Minibinder mutations against a RelE/ParE family toxin

A tryptophan on a helix was the most distinctive residue of this site, which spanned helices and strands of a type II toxin-antitoxin system RelE/ParE family toxin from Pseudomonadota. The starting design was a 93-residue minibinder. All structures and outcomes here were computed, and none was confirmed by experiment.

Target sequence: MTYRLTFSDRARTQWNKLDAVVRGQFQKVLARRIEEPHVPAARLPGRWPGPRYKIKLKSPGFRLVYEVRDEQVLIIVVAVGHRDSVYDEI

Starting binder: NIFNKIEPNPFVTLLYIAALTKAVRANPKKYKLFKKALKKYGVTEKQVDKLVKEFLKILKSKIPGEAKFAKLVKKNPDLVKKLYKVFSEVFSQ

Predicted complex (target, then binder):
């Protein structure tokens, strides 16, 4: 089942600031995740309206966090950036 | 409401078109609806295949650039709009 992909306003800003190599790597992974967004090994602990998952790149230190809303068939990118700050205030 | 917002990012737009094209072709009932809707909007499957092939070529490149996705959407504005209507009909029923 194909999920719709969108960004929170904050994540959109963070996405646009990424260097092109890092952004391209996330694009390739996201293309797979919209078909199968629930990845138990990547699940983040916590309580949100839907489960959250991380994407880690080969380039150490960069992370993308997305939330899955099954009822809306939707993936929301909630943060993207360096691991030292990407989890802040999400 | 997130469902009422169209994502402006060209990568997201093209990814959604490519993924939904694959999904409708895997479902015989949806594929029948897809072909009917394409004909209604004057779109050929060859036009869809060309758009999807160009998208995948960019995505598979060493550095997929946002400008390359944006150029592809800008080059095909009517086709993209029509495909939104096609998929809306196939998946809104």
């Amino acid at each position: 089942m194909t999920y719709r992909l969108t960004f929170s306003d904050r994540a959109r800003t963070q996405w646009n600031k990424l260097d092109a190599v890092v952004r391209g790597q996330f694009q390739k992974v996201l293309a797979r995740r919209i078909e199968e967004p629930h990845v138990p090994a990547a699940r983040l602990p916590g309580r949100w309206p839907g489960p959250r998952y991380k994407i880690k790149l080969k380039s150490p230190g960069f992370r993308l966090v997305y939330e899955v809303r099954d009822e809306q068939v939707l993936i929301i990118v909630v943060a993207v950036g360096h691991r030292d700050s990407v989890y802040d205030e999400i | 409401n997130i469902f009422n917002k169209i994502e402006p990012n060209p990568f997201v737009t093209l990814l959604y078109i490519a993924a939904l094209t694959k999904a409708v072709r895997a479902n015989p009932k949806k594929y029948k609806l897809f072909k009917k809707a394409l004909k209604k909007y004057g779109v050929t499957e060859k036009q869809v295949d060309k758009l999807v092939k160009e998208f995948l070529k960019i995505l598979k490149s060493k550095i997929p650039g946002e400008a390359k996705f944006a150029k592809l959407v800008k080059k095909n504005p009517d086709l993209v709009k029509k495909l939104y209507k096609v998929f809306s009909e196939v998946f809104s029923q």

Each variant was made from, and compared with, the best design so far, called the baseline. All mutations were in the binder.

1. Y16N came out ahead in the prediction and became the baseline. In helix 1, Tyr16 had rested against the target's Thr2 and Arg4. Asn16 kept the Arg4 contact and added a hydrogen bond to the backbone of target Leu5, so a small amide probably suited this strand better than a ring. Among other shifts, binder Lys22 gained a salt bridge to target Glu35.

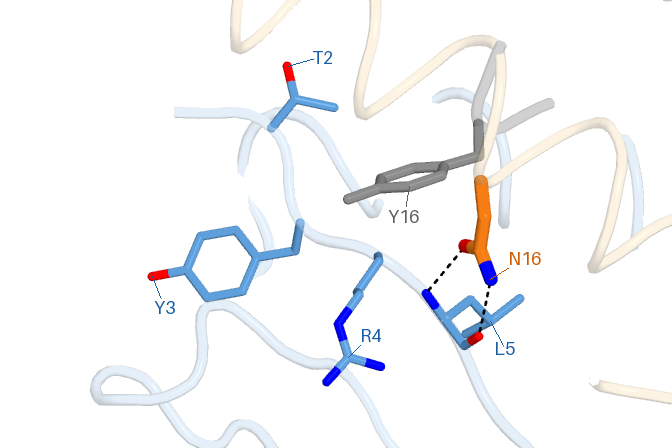
Y16N, with the old side chain gray, the new one orange, and target Thr2, Tyr3, Arg4 and Leu5 blue. The close-ups each come from a single predicted structure, whose polar contacts are dashed; the description keeps to bonds found in a majority of the models.

2. L59A fell far behind in the prediction. Leu59 in helix 3 had covered target Gln27, Lys28 and Ala31, whereas alanine only grazed the last two. A methyl group was apparently too short to fill the space against this target helix.

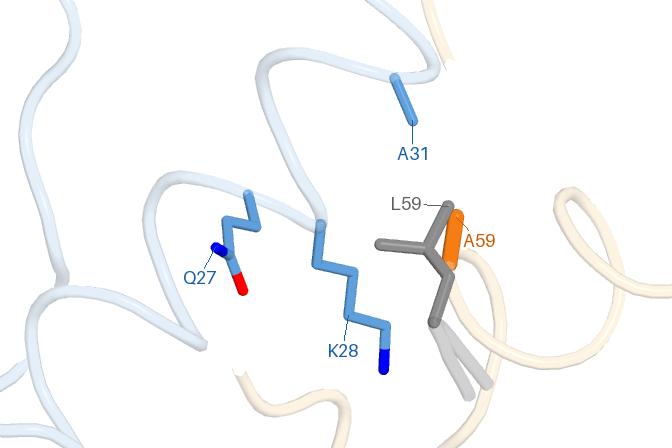
L59A beside target Gln27, Lys28 and Ala31.

3. With V12Y, the design came out far behind. Val12 in helix 1 had nestled against target Leu5 and Phe7. Tyrosine kept Phe7 but traded Leu5 for Arg12 and Trp15, and binder Phe11 lost target Leu30. The larger ring may have reached new partners at the cost of a snug hydrophobic fit.

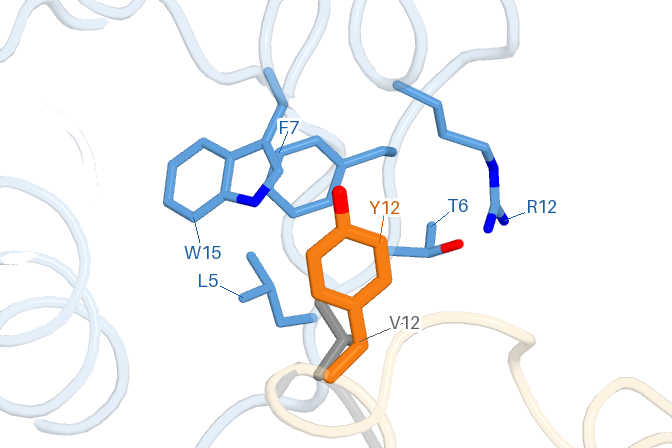
V12Y among target Leu5, Phe7, Arg12 and Trp15.

4. The prediction put A19E far behind the baseline. Ala19 in helix 1 had only brushed target Thr2, Tyr3 and Ile34. Glutamate pressed against Thr2 and Ile34 but brought its negative charge near target Glu35, while binder Leu15 lost target Leu5. Repulsion and crowding were both plausible causes.

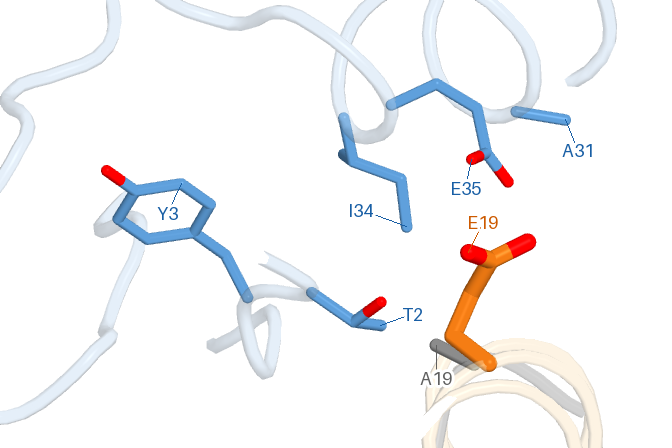
A19E near target Thr2, Tyr3, Ile34 and Glu35.

5. E66Y came out behind. Glu66 in helix 4 had hydrogen-bonded to target Trp15 and Gln27 and leaned on Arg23, but tyrosine found no lasting contact. This cluster of hydrogen-bond donors seemed to prefer a carboxylate, which can accept several bonds at once.

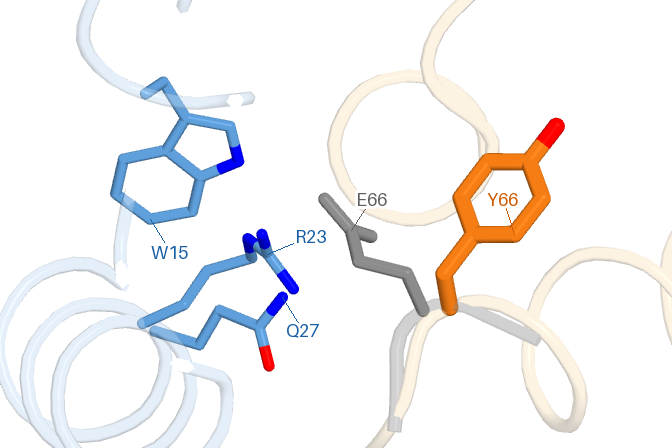
E66Y with target Trp15, Arg23 and Gln27.

6. A19L+I63V landed far behind in the prediction. Leu19 met target Ile34 more fully than alanine had, but binder Leu15 lost both Ile34 and Leu5. In a binder loop, Val63 kept just a trace of isoleucine's contact with target Ala20. Crowding at position 19 would fit the A19E result, although the two mutations were not separated.

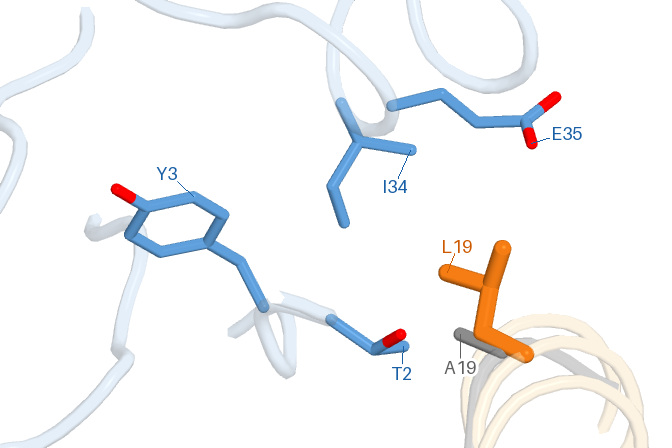
A19L beside target Thr2, Tyr3, Ile34 and Glu35.

7. K22Q left the design behind the baseline. Lys22 in helix 1 had formed a salt bridge with target Glu35, while glutamine made only glancing contact with Glu35 and Thr2. A neutral amide was probably a poor substitute for the positive charge.

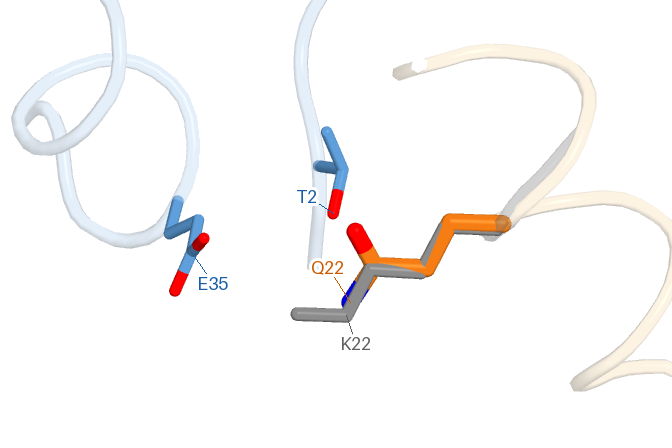
K22Q with target Thr2 and Glu35.

8. F11V came out far behind in the prediction. Phe11 in helix 1 had lain against target Gln27 and Leu30. With valine, the binder could not be placed reliably, so no new contacts could be read. The ring likely served as an anchor that a short, branched side chain could not replace.

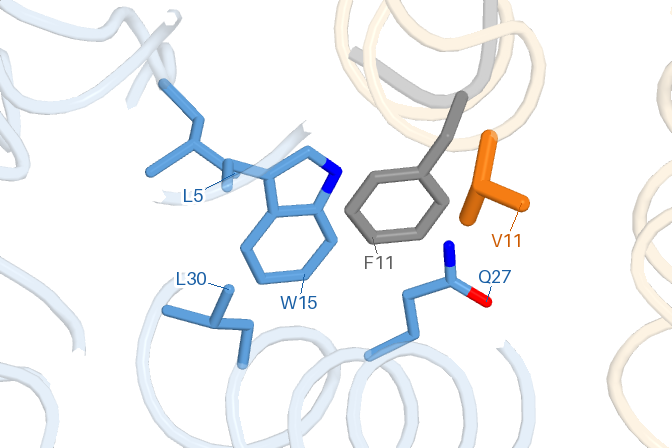
F11V among target Leu5, Trp15, Gln27 and Leu30.

9. For N9W+L59E, the predicted result was far behind the baseline. The binder's loop residue Asn9 had skimmed target Trp15 and Asn16, and Leu59 had sat against target Gln27, Lys28 and Ala31. The variant had no trustworthy modelled arrangement. Losing the leucine could explain this, given L59A, but the new tryptophan may have contributed.

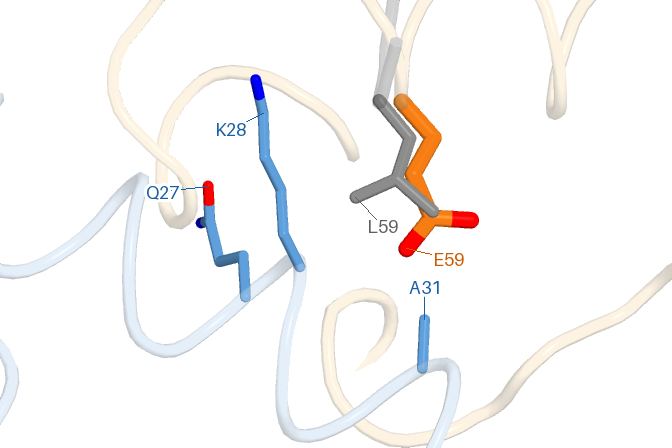
L59E, laid onto the earlier design's pose, beside target Gln27, Lys28 and Ala31.

10. E7D moved ahead in the prediction and joined Y16N in the baseline. Glu7, in the loop before helix 1, had made a hydrogen bond to target Thr6 and a salt bridge to Arg12. Aspartate kept only the salt bridge, so the contacts did not explain the gain. A shorter side chain might lose less freedom on pairing.

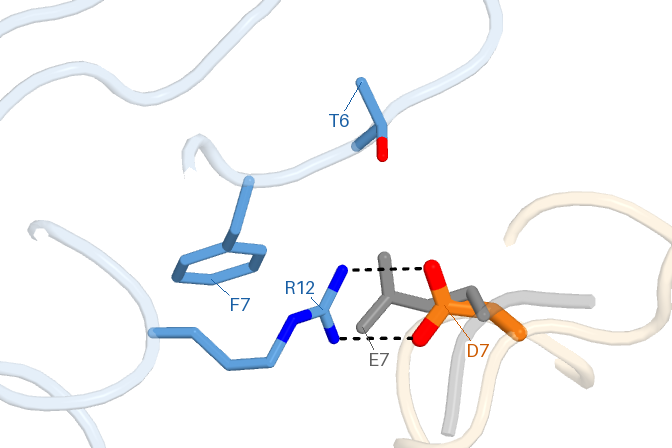
E7D with target Thr6, Phe7 and Arg12.

11. L20P came out about level and was not kept. Leu20 in helix 1 had touched target Arg4, whereas proline had no consistent partner. That contact appeared dispensable, and even a residue that usually strains helices was tolerated.

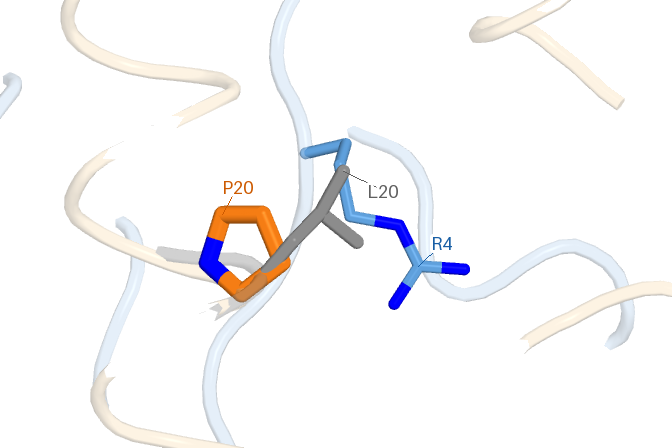
L20P beside target Arg4.

12. The prediction placed F69Y roughly even with the baseline, which stayed unchanged. Either ring in helix 4 only grazed target Gln27. Binder Pro64 shifted from target Gly24 and Lys28 to Ala20 and Val21, and binder Glu66 lost its hydrogen bond to target Trp15, with little net effect.

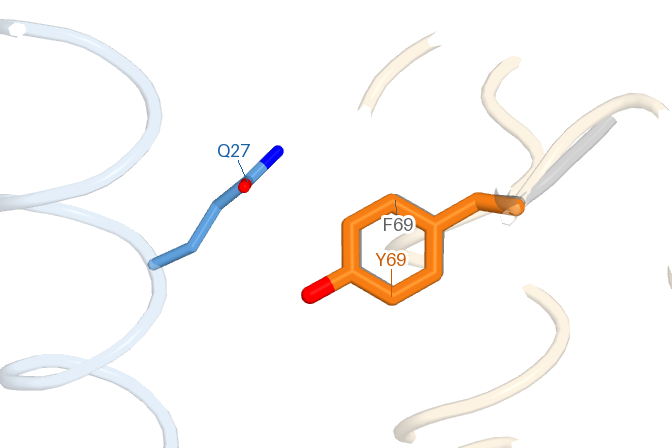
F69Y beside target Gln27.

13. L20G+E66D came out ahead, and both mutations entered the baseline. Gly20 gave up most of leucine's contact with target Arg4. Asp66 kept the salt bridge to target Arg23 and the hydrogen bond to Gln27, but not the one to Trp15. Binder Ala19 and Phe91 now reached target Arg4, and binder Ile2 reached target Leu74. Smaller side chains may have let the binder settle closer, but neither mutation could be credited alone.

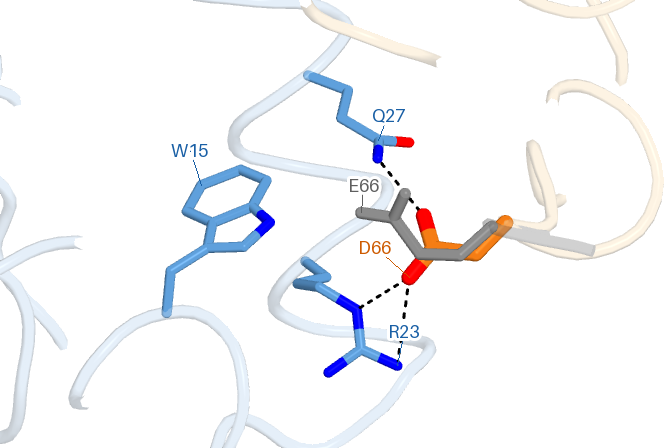
E66D with target Trp15, Arg23 and Gln27.

14. A19R+K22Q dropped far behind in the prediction. Where Ala19 had touched target Arg4, arginine added Thr2, Ile34 and a hydrogen bond to the Tyr3 backbone. However, Gln22 exchanged the salt bridge with target Glu35 for contact with Thr2, and binder Leu15 lost target Ala31. K22Q had already hurt by itself, and bulk at position 19 probably added to the damage.

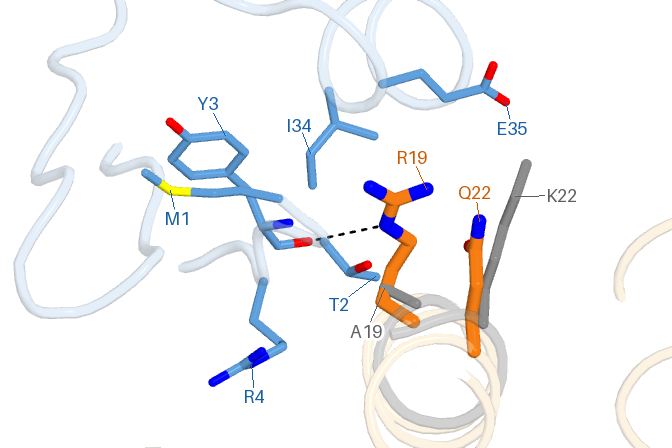
A19R+K22Q near target Thr2, Tyr3, Arg4, Ile34 and Glu35.

15. K60Q ran about level with the baseline and was not carried forward. Both lysine and glutamine at this helix 3 position scarcely reached target Lys28, which suggested that the charge mattered little here.

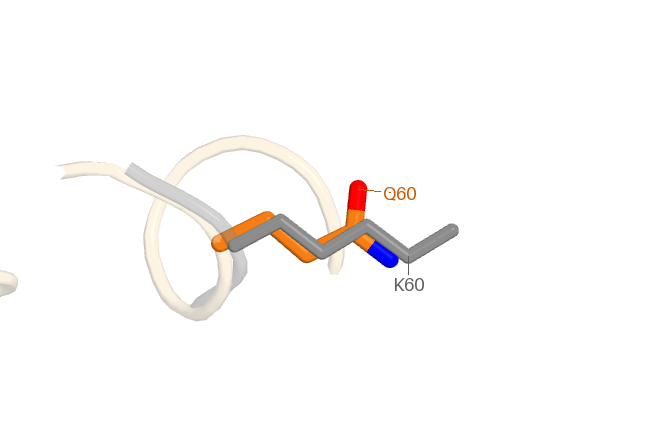
K60Q, with no target residue close enough to be drawn.

16. N16I put the design far behind in the prediction. Isoleucine still lay against target Arg4, but its side chain could not make asparagine's hydrogen bond to the Leu5 backbone. Binder Phe3 and Ala19 also lost Arg4, and binder Ile2 lost target Leu74. Together with Y16N, this pointed to the backbone bond as the reason asparagine was favored.

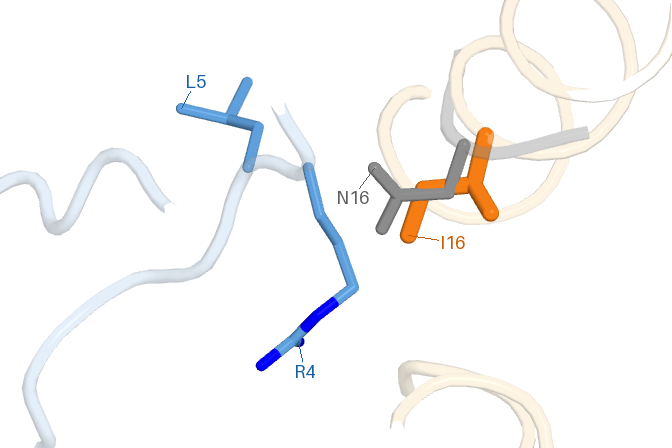
N16I beside target Arg4 and Leu5.

17. P8W+F91Y came out behind. In the loop before helix 1, Trp8 kept proline's contact with target Arg12 and added Trp15. In helix 5, Tyr91 stayed against target Arg4 and added a hydrogen bond to it. Meanwhile, binder Ile2 lost target Leu74 and binder Ala19 lost Arg4. Those losses, or a looser loop without proline, may have outweighed the gains, but neither mutation was tested alone.

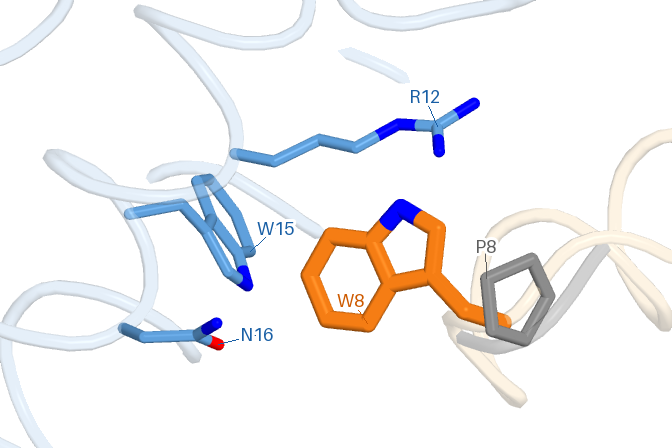
P8W near target Arg12, Trp15 and Asn16.

The best design overall was variant 13, which carried E7D+Y16N+L20G+E66D and came out far ahead of the start in the prediction.

Final binder: NIFNKIDPNPFVTLLNIAAGTKAVRANPKKYKLFKKALKKYGVTEKQVDKLVKEFLKILKSKIPGDAKFAKLVKKNPDLVKKLYKVFSEVFSQ

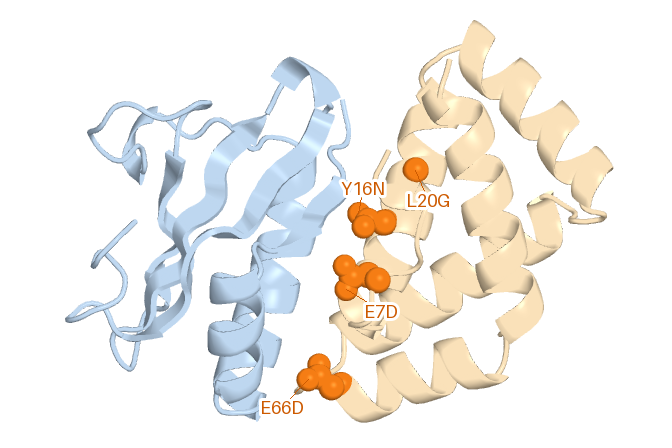
The whole final complex, with the target pale blue, the binder pale orange, and side chains that differ from the start as orange spheres.

Against this target, the predictions favored a closely fitted hydrophobic center. That meant an aromatic ring at binder position 11 against target Gln27 and Leu30, a compact valine at 12 against Leu5 and Phe7, and a leucine at 59 across Gln27, Lys28 and Ala31. Binder Leu15, on target Leu5, Ala31 and Ile34, was never mutated, but it lost contacts whenever position 19 grew beyond alanine.

Around that center, they favored asparagine at binder position 16 for the target's Leu5 backbone, a positive charge at 22 for Glu35, and short acidic side chains at 7 and 66 for Arg12 and Arg23, although Asp66 was tested only alongside Gly20. A hydrogen bond to target Trp15 appeared optional, and binder positions 20, 60 and 69 tolerated the changes tried. The predictions argued against adding bulk at 12 or 19, shrinking 11 or 59, and removing the polar pairings at 16, 22 or 66.